Side-chain choices in a minibinder for a GrpB family protein

The target is a bacterial GrpB family protein, or possibly one domain of it: MKSVREIQLTPYNIAWEKEFSKEAATLTTIMSAQVLEVHHIGSTAVPGLSAKPIIDLLIEVKDIKKVDTYNQRMEQLGYEAKGENSIKGRRYFQKGGNERTHHVHIYEKGHPEINRHIWFRDYLRTHPDTAKEYETLKIELAHRYRFEPEKYVENKTNFIHKIDGLALKWRKGSSNKNRKDDLR

Its binding site spans helices, strands and loops, mixing aromatic and aliphatic surfaces with many charged side chains.

The starting design, and first lead, is a helical minibinder of 71 residues: MSFYEELFELFGADEFLRAQGKELKKHIRENGGGDDAAKKALRRTDRLMAEKDYEELLDFMESYAPGLFFF

The predicted pose of the binder on its target:
Amino acid sequence: MKSVREIQLTPYNIAWEKEFSKEAATLTTIMSAQVLEVHHIGSTAVPGLSAKPIIDLLIEVKDIKKVDTYNQRMEQLGYEAKGENSIKGRRYFQKGGNERTHHVHIYEKGHPEINRHIWFRDYLRTHPDTAKEYETLKIELAHRYRFEPEKYVENKTNFIHKIDGLALKWRKGSSNKNRKDDLR
Amino acid sequence: MSFYEELFELFGADEFLRAQGKELKKHIRENGGGDDAAKKALRRTDRLMAEKDYEELLDFMESYAPGLFFF
């Protein structure tokens, strides 16, 4: 039990935007009857955040049940279909095996997880000082809690939940009611 | 040396991933709605921690809460 998949964080890489766009175009092509929007989510979607170089895609679809008809085509692209993978109303796919490259999260329009991910991303994209504060905090917490990993993880996660709250307030205080189709 | 290689050296991989598993359970309880899917997610997390299947635990954390459990 000494081997865990090596976790390597990479400084933000502008190539991640191109990797997202390439994969989003491919997935939109194969699922064109169902796809409404494809969003880049997770840490690789936020400039200035170090992240595992794994592209997280969130796909908004018309009918989640019909996504299952694409499993074979997804497999031909190298994806493993995982079904809901413990989140009701999701279809989850992963690519790359032990050298993970992509995660795909598919939700029917209106699913509450869609807004949570998009608002978190959009908040950090528009508040780069906050994103930098998060990177700095991780370093400070690692030194402060060097022998207490539970406190490190808890305090880091509390900061992320604070950002979720700020993102919600920021979105409600904005006159922008559109969920823009932002395929960058 | 990357920041996260420093964290693994500081904490040890087993202890760090166990801490992550405990935080994942807290997240599921607080955000999962208490339904059957959330209960299933809790049992899956408990099983993976008890089996010390940290590779699968990491995969599950990344799939369940992307962006929350990045190191």

All structures here, and all verdicts on whether binding rises, falls or holds steady, come from computation rather than measurement. Each mutation is made in the binder and judged against the current lead, the best design so far.

1. Q: Good or bad for predicted binding: Lys22Arg? A: Neither good nor bad. In the binder's second helix, both side chains rest against target Glu150 and form a salt bridge with it, so either positive group seems to serve. Lys22 stays.

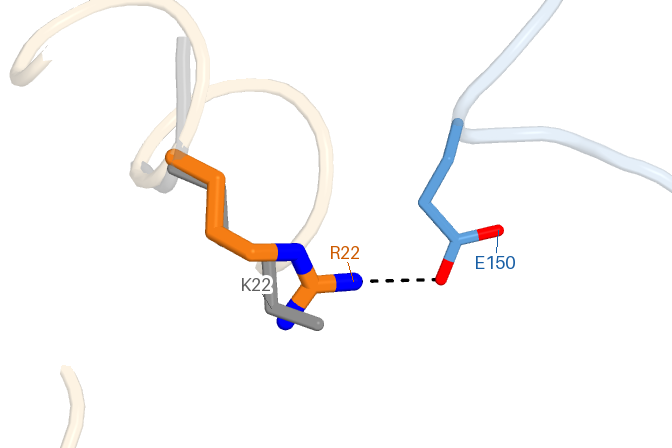
Lys22Arg beside target Glu150, with the old side chain gray, the new one orange and the target's residues blue. Only one of the repeated predictions is pictured each time, with dashes for its possible hydrogen bonds; only those that persist from model to model count as bonds in the text.

2. Q: Gain, loss or no change from Asp14Asn? A: No change is predicted. Neither residue at this second-helix position keeps a steady contact with the target, which may be why removing the charge matters little. Asp14 stays.

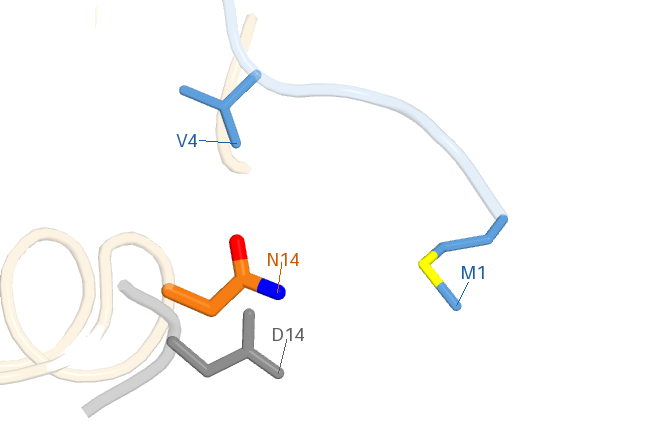
Asp14Asn with target Met1 and Val4.

3. Q: Does the Glu62Asp variant still hold onto the target as well as before? A: Yes, about as well, by prediction. The shorter acid in the fourth helix keeps the salt bridge to target Lys52 and the contact with target His103. It also pairs with target Arg5, without evident benefit, so Glu62 stays.

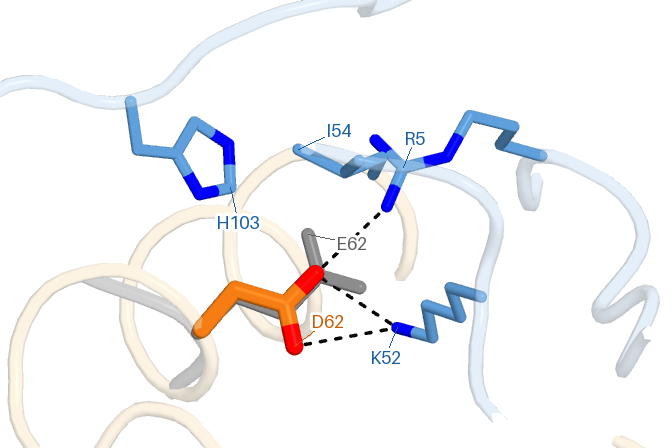
Glu62Asp with target Arg5, Lys52, Ile54 and His103.

4. Q: Is it correct to say that Glu23Tyr outperforms the current lead? A: Incorrect; it is predicted to underperform. Glu23, in the second helix, lies against target Val153 and Thr157. The tyrosine variant cannot be placed reliably on the target, so blaming its bulk or lost charge is conjecture. Glu23 stays.

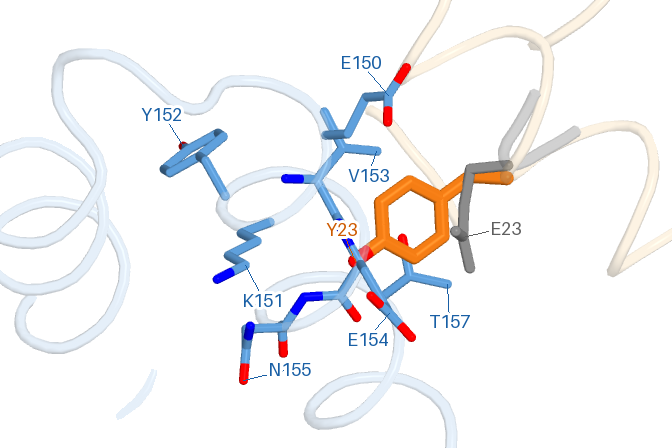
Glu23Tyr laid onto the earlier design's pose, with target residues including Val153, Glu154 and Thr157.

5. Q: Good or bad for predicted binding: Gly67Arg? A: Good. This loop glycine only grazes target Ser43, whereas arginine lies against target Phe120 and forms a salt bridge with target Asp164. Its long chain and charged tip plausibly outweigh the packing lost at binder Phe3, Tyr4 and Lys22. This design becomes the current lead.

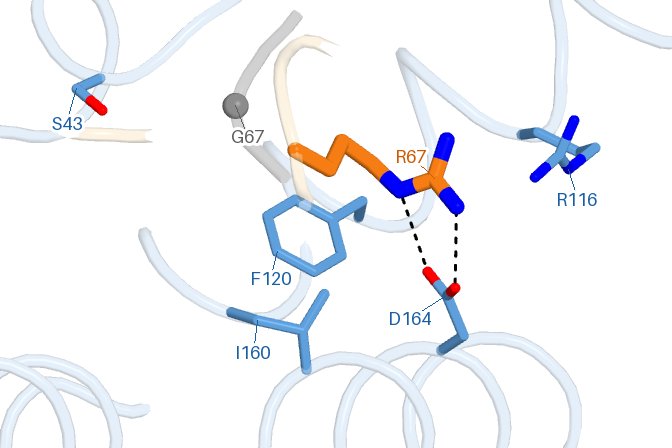
Gly67Arg with target residues including Ser43, Phe120 and Asp164.

6. Q: Gain, loss or no change from Phe60Ala? A: A predicted loss. The ring in the fourth helix rests on target Ser86, while alanine makes no lasting contact. Binder Arg44 also loses its hydrogen bond to target Asn85, suggesting that the ring supports the fit along this target loop. Phe60 stays.

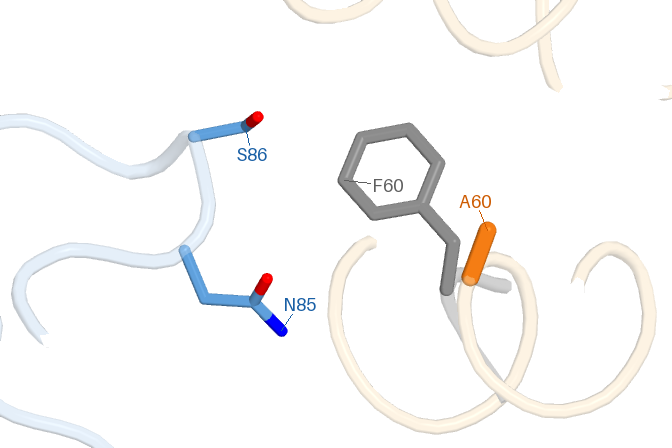
Phe60Ala with target Asn85 and Ser86.

7. Q: Does the Glu55Asp variant hold on as well as the current lead? A: Yes, it is expected to do about as well. Both acids, in the fourth helix, touch target Val4 and hydrogen-bond to the backbone of target Arg5, so the extra length appears dispensable. The lead keeps Glu55.

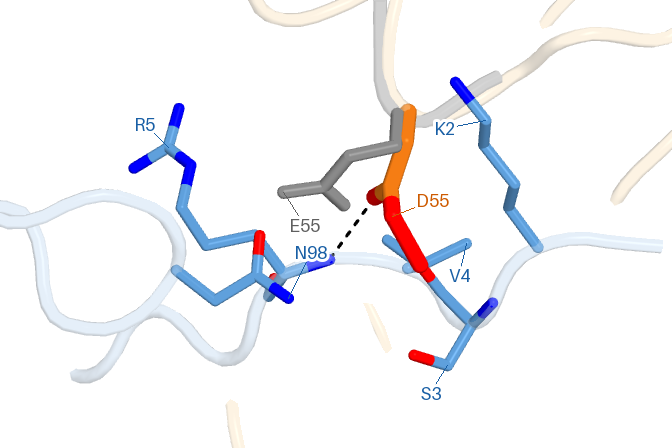
Glu55Asp with target residues including Val4 and Arg5.

8. Q: Is it correct to say that Leu58Thr outperforms the current lead? A: Incorrect; predicted performance is on par. In this lead, the fourth-helix leucine has no steady target contact, and threonine merely brushes target Val4 and Arg5. Contacts shift elsewhere without a net advantage, and the mutation is not carried into the next design.

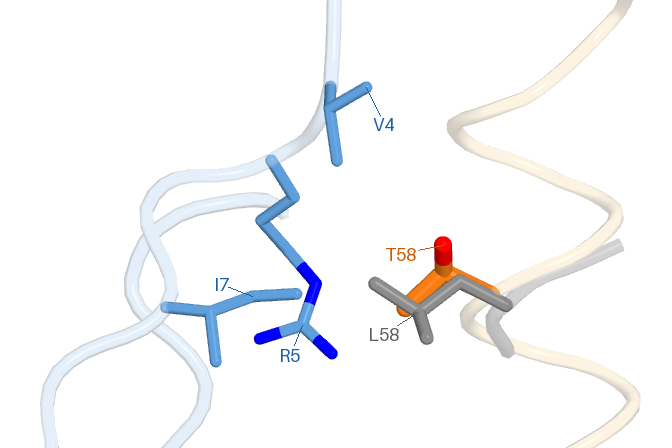
Leu58Thr with target Val4, Arg5 and Ile7.

9. Q: Good or bad for predicted binding: Ala19Val? A: Neither. In the second helix, valine keeps alanine's contacts with target Pro149 and Glu150 and also reaches target Val153. Binder Phe16 loses its contact with that same residue, so the changes may cancel. Ala19 stays.

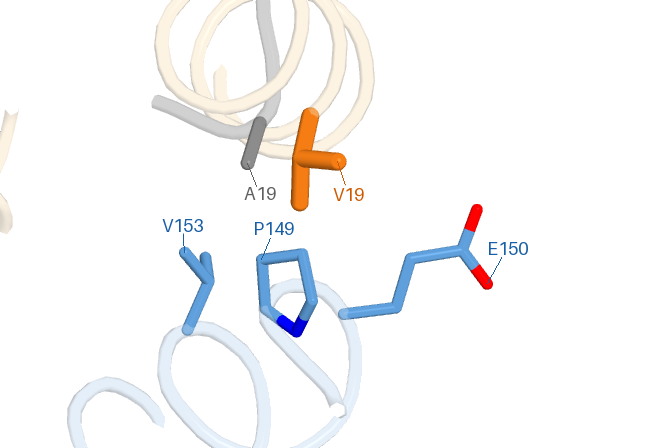
Ala19Val with target Pro149, Glu150 and Val153.

10. Q: Gain, loss or no change from Glu23Lys? A: Loss, as computed. The mutation reverses the charge of a side chain that sits against target Val153 and Thr157. No trustworthy bound arrangement emerges for the variant, so its contacts cannot supply a reason. Glu23 stays.

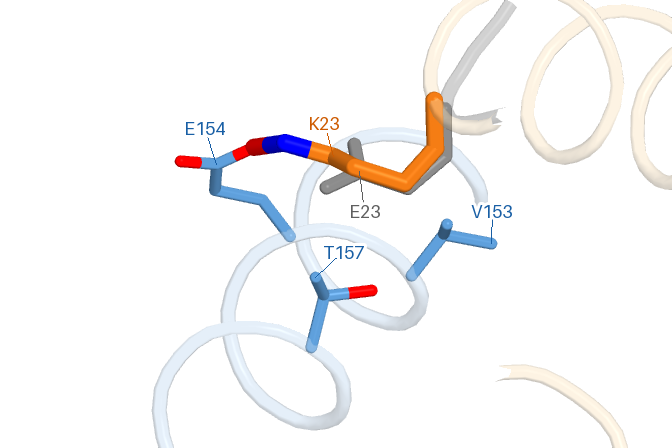
Glu23Lys with target Val153, Glu154 and Thr157.

11. Q: Does the Phe16Asp variant still hold onto the target as well as before? A: No, it is predicted to hold on far less well. Phe16, in the second helix, nestles against target Tyr152 and Val153. A small, charged aspartate is probably a poor match for that hydrophobic surface, though the variant's placement is uncertain. Phe16 stays.

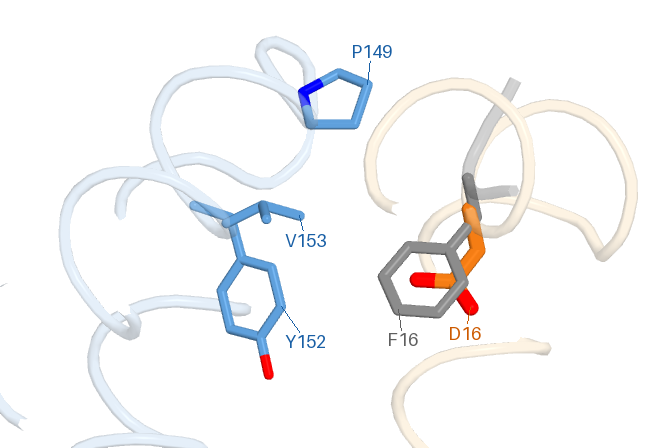
Phe16Asp with target Pro149, Tyr152 and Val153.

12. Q: Is it correct to say that Lys40Glu outperforms the current lead? A: Correct; it is predicted to bind better. Lysine in the third helix has no lasting target contact, while glutamate hydrogen-bonds to target Ser86. That bond may explain the gain, and an acid may also suit a target loop carrying Lys88 and Arg90. Elsewhere, binder Glu15 settles against target Pro149. Glu40 joins Arg67 in the current lead.

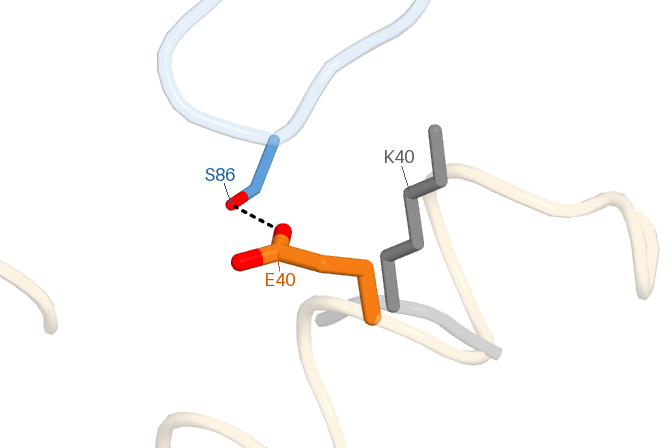
Lys40Glu with target Ser86.

13. Q: Good or bad for predicted binding: Leu58Thr, now alongside Glu40? A: Good. Leucine only skims target Val4 and Ile7, and threonine touches these and target Arg5 just as lightly, so local contacts do not explain the gain. Binder Ser63 adds a hydrogen bond to target Arg90, which may help, although binder Glu15 and Phe70 lose packing. The same mutation is neutral in design 8, so its value may depend on the surrounding sequence. Thr58 is carried forward.

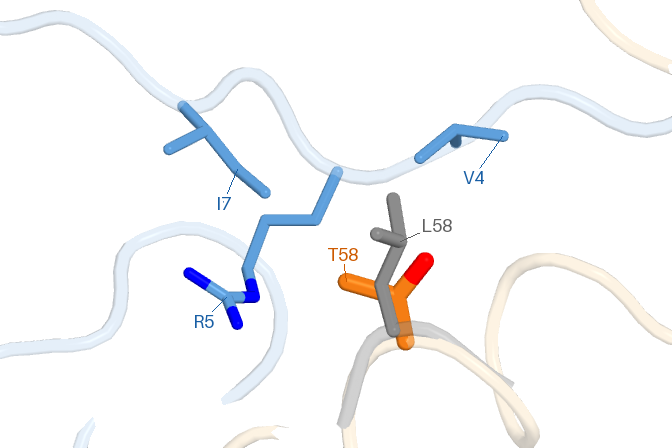
Leu58Thr with target Val4, Arg5 and Ile7.

14. Q: Gain, loss or no change from Glu15Ser? A: A computed loss. Both second-helix residues hardly reach target Pro149. However, binder Glu40 loses its hydrogen bond to target Ser86, and binder Asp59 and Glu62 lose their salt bridges to target Arg5, suggesting an indirect effect. Glu15 stays.

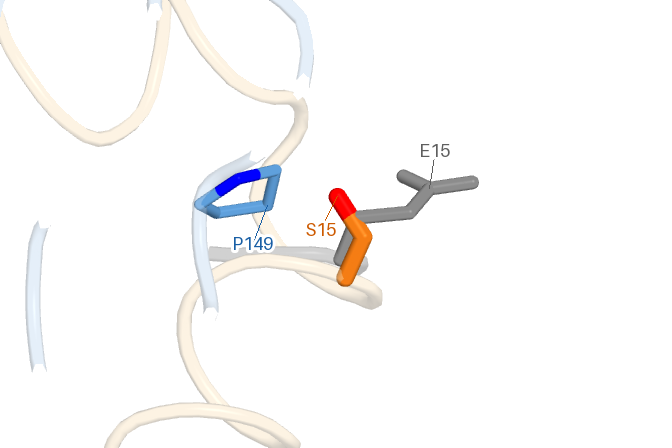
Glu15Ser with target Pro149.

15. Q: Does the Glu23Gln variant hold on as well as the current lead? A: No, its modelled hold is far weaker. Glutamine still touches target Val153 but trades target Thr157 for Glu154, while binder Phe3, Tyr4 and Phe70 lose contacts. Tyrosine, lysine and the similarly sized glutamine all remove a negative charge, which may be the common cause, although Glu23 shows no salt bridge to the target. Glu23 stays.

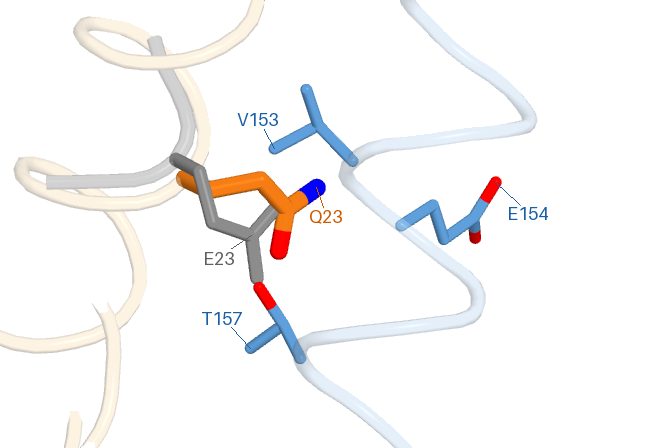
Glu23Gln with target Val153, Glu154 and Thr157.

16. Q: Is it correct to say that Phe71Gln outperforms the current lead? A: Incorrect; it is expected to underperform. The binder's terminal phenylalanine sits among target Gly42, Ser43, Leu49, Phe120, Leu124 and Tyr134, and its backbone hydrogen-bonds to target Tyr134 and Lys138. Glutamine makes only glancing contacts, probably because a polar amide suits this largely nonpolar pocket poorly. Phe71 stays.

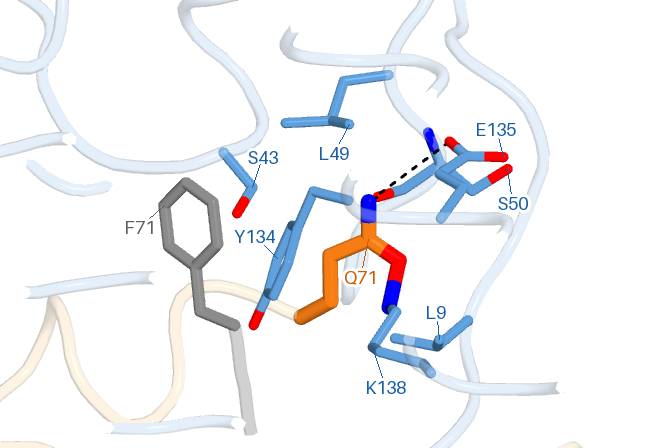
Phe71Gln with target residues including Ser43, Leu49, Tyr134 and Lys138.

The best overall is design 13, which carries Lys40Glu, Leu58Thr and Gly67Arg and is predicted to bind far better than the start: MSFYEELFELFGADEFLRAQGKELKKHIRENGGGDDAAKEALRRTDRLMAEKDYEELTDFMESYAPRLFFF

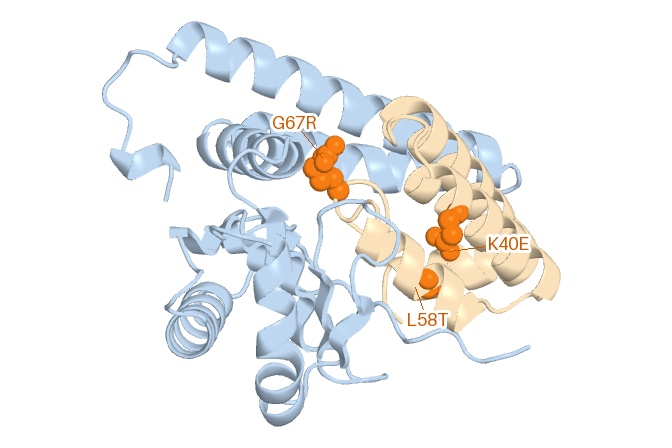
The final complex, with the target pale blue, the binder pale orange and side chains that differ from the start as orange spheres.

The predictions favor aromatic side chains at binder position 16, against target Tyr152 and Val153; at 60, against target Ser86; and at 71, in the pocket around target Phe120 and Tyr134. In the confidently modelled final interface, binder Phe3, Tyr4 and Phe11 add further packing, though their roles are untested.

Among polar residues, the predictions favor arginine at binder position 67 to reach target Phe120 and Asp164, glutamate at 40 to bond with target Ser86, and glutamates at 23 and 15 for less clear reasons. Binder Thr58 helps when Glu40 is present, while positions 14, 19, 22, 55 and 62 tolerate the conservative swaps tried. The changes to avoid are replacing the aromatic anchors with small or polar residues and giving up binder Glu15 or, especially, Glu23.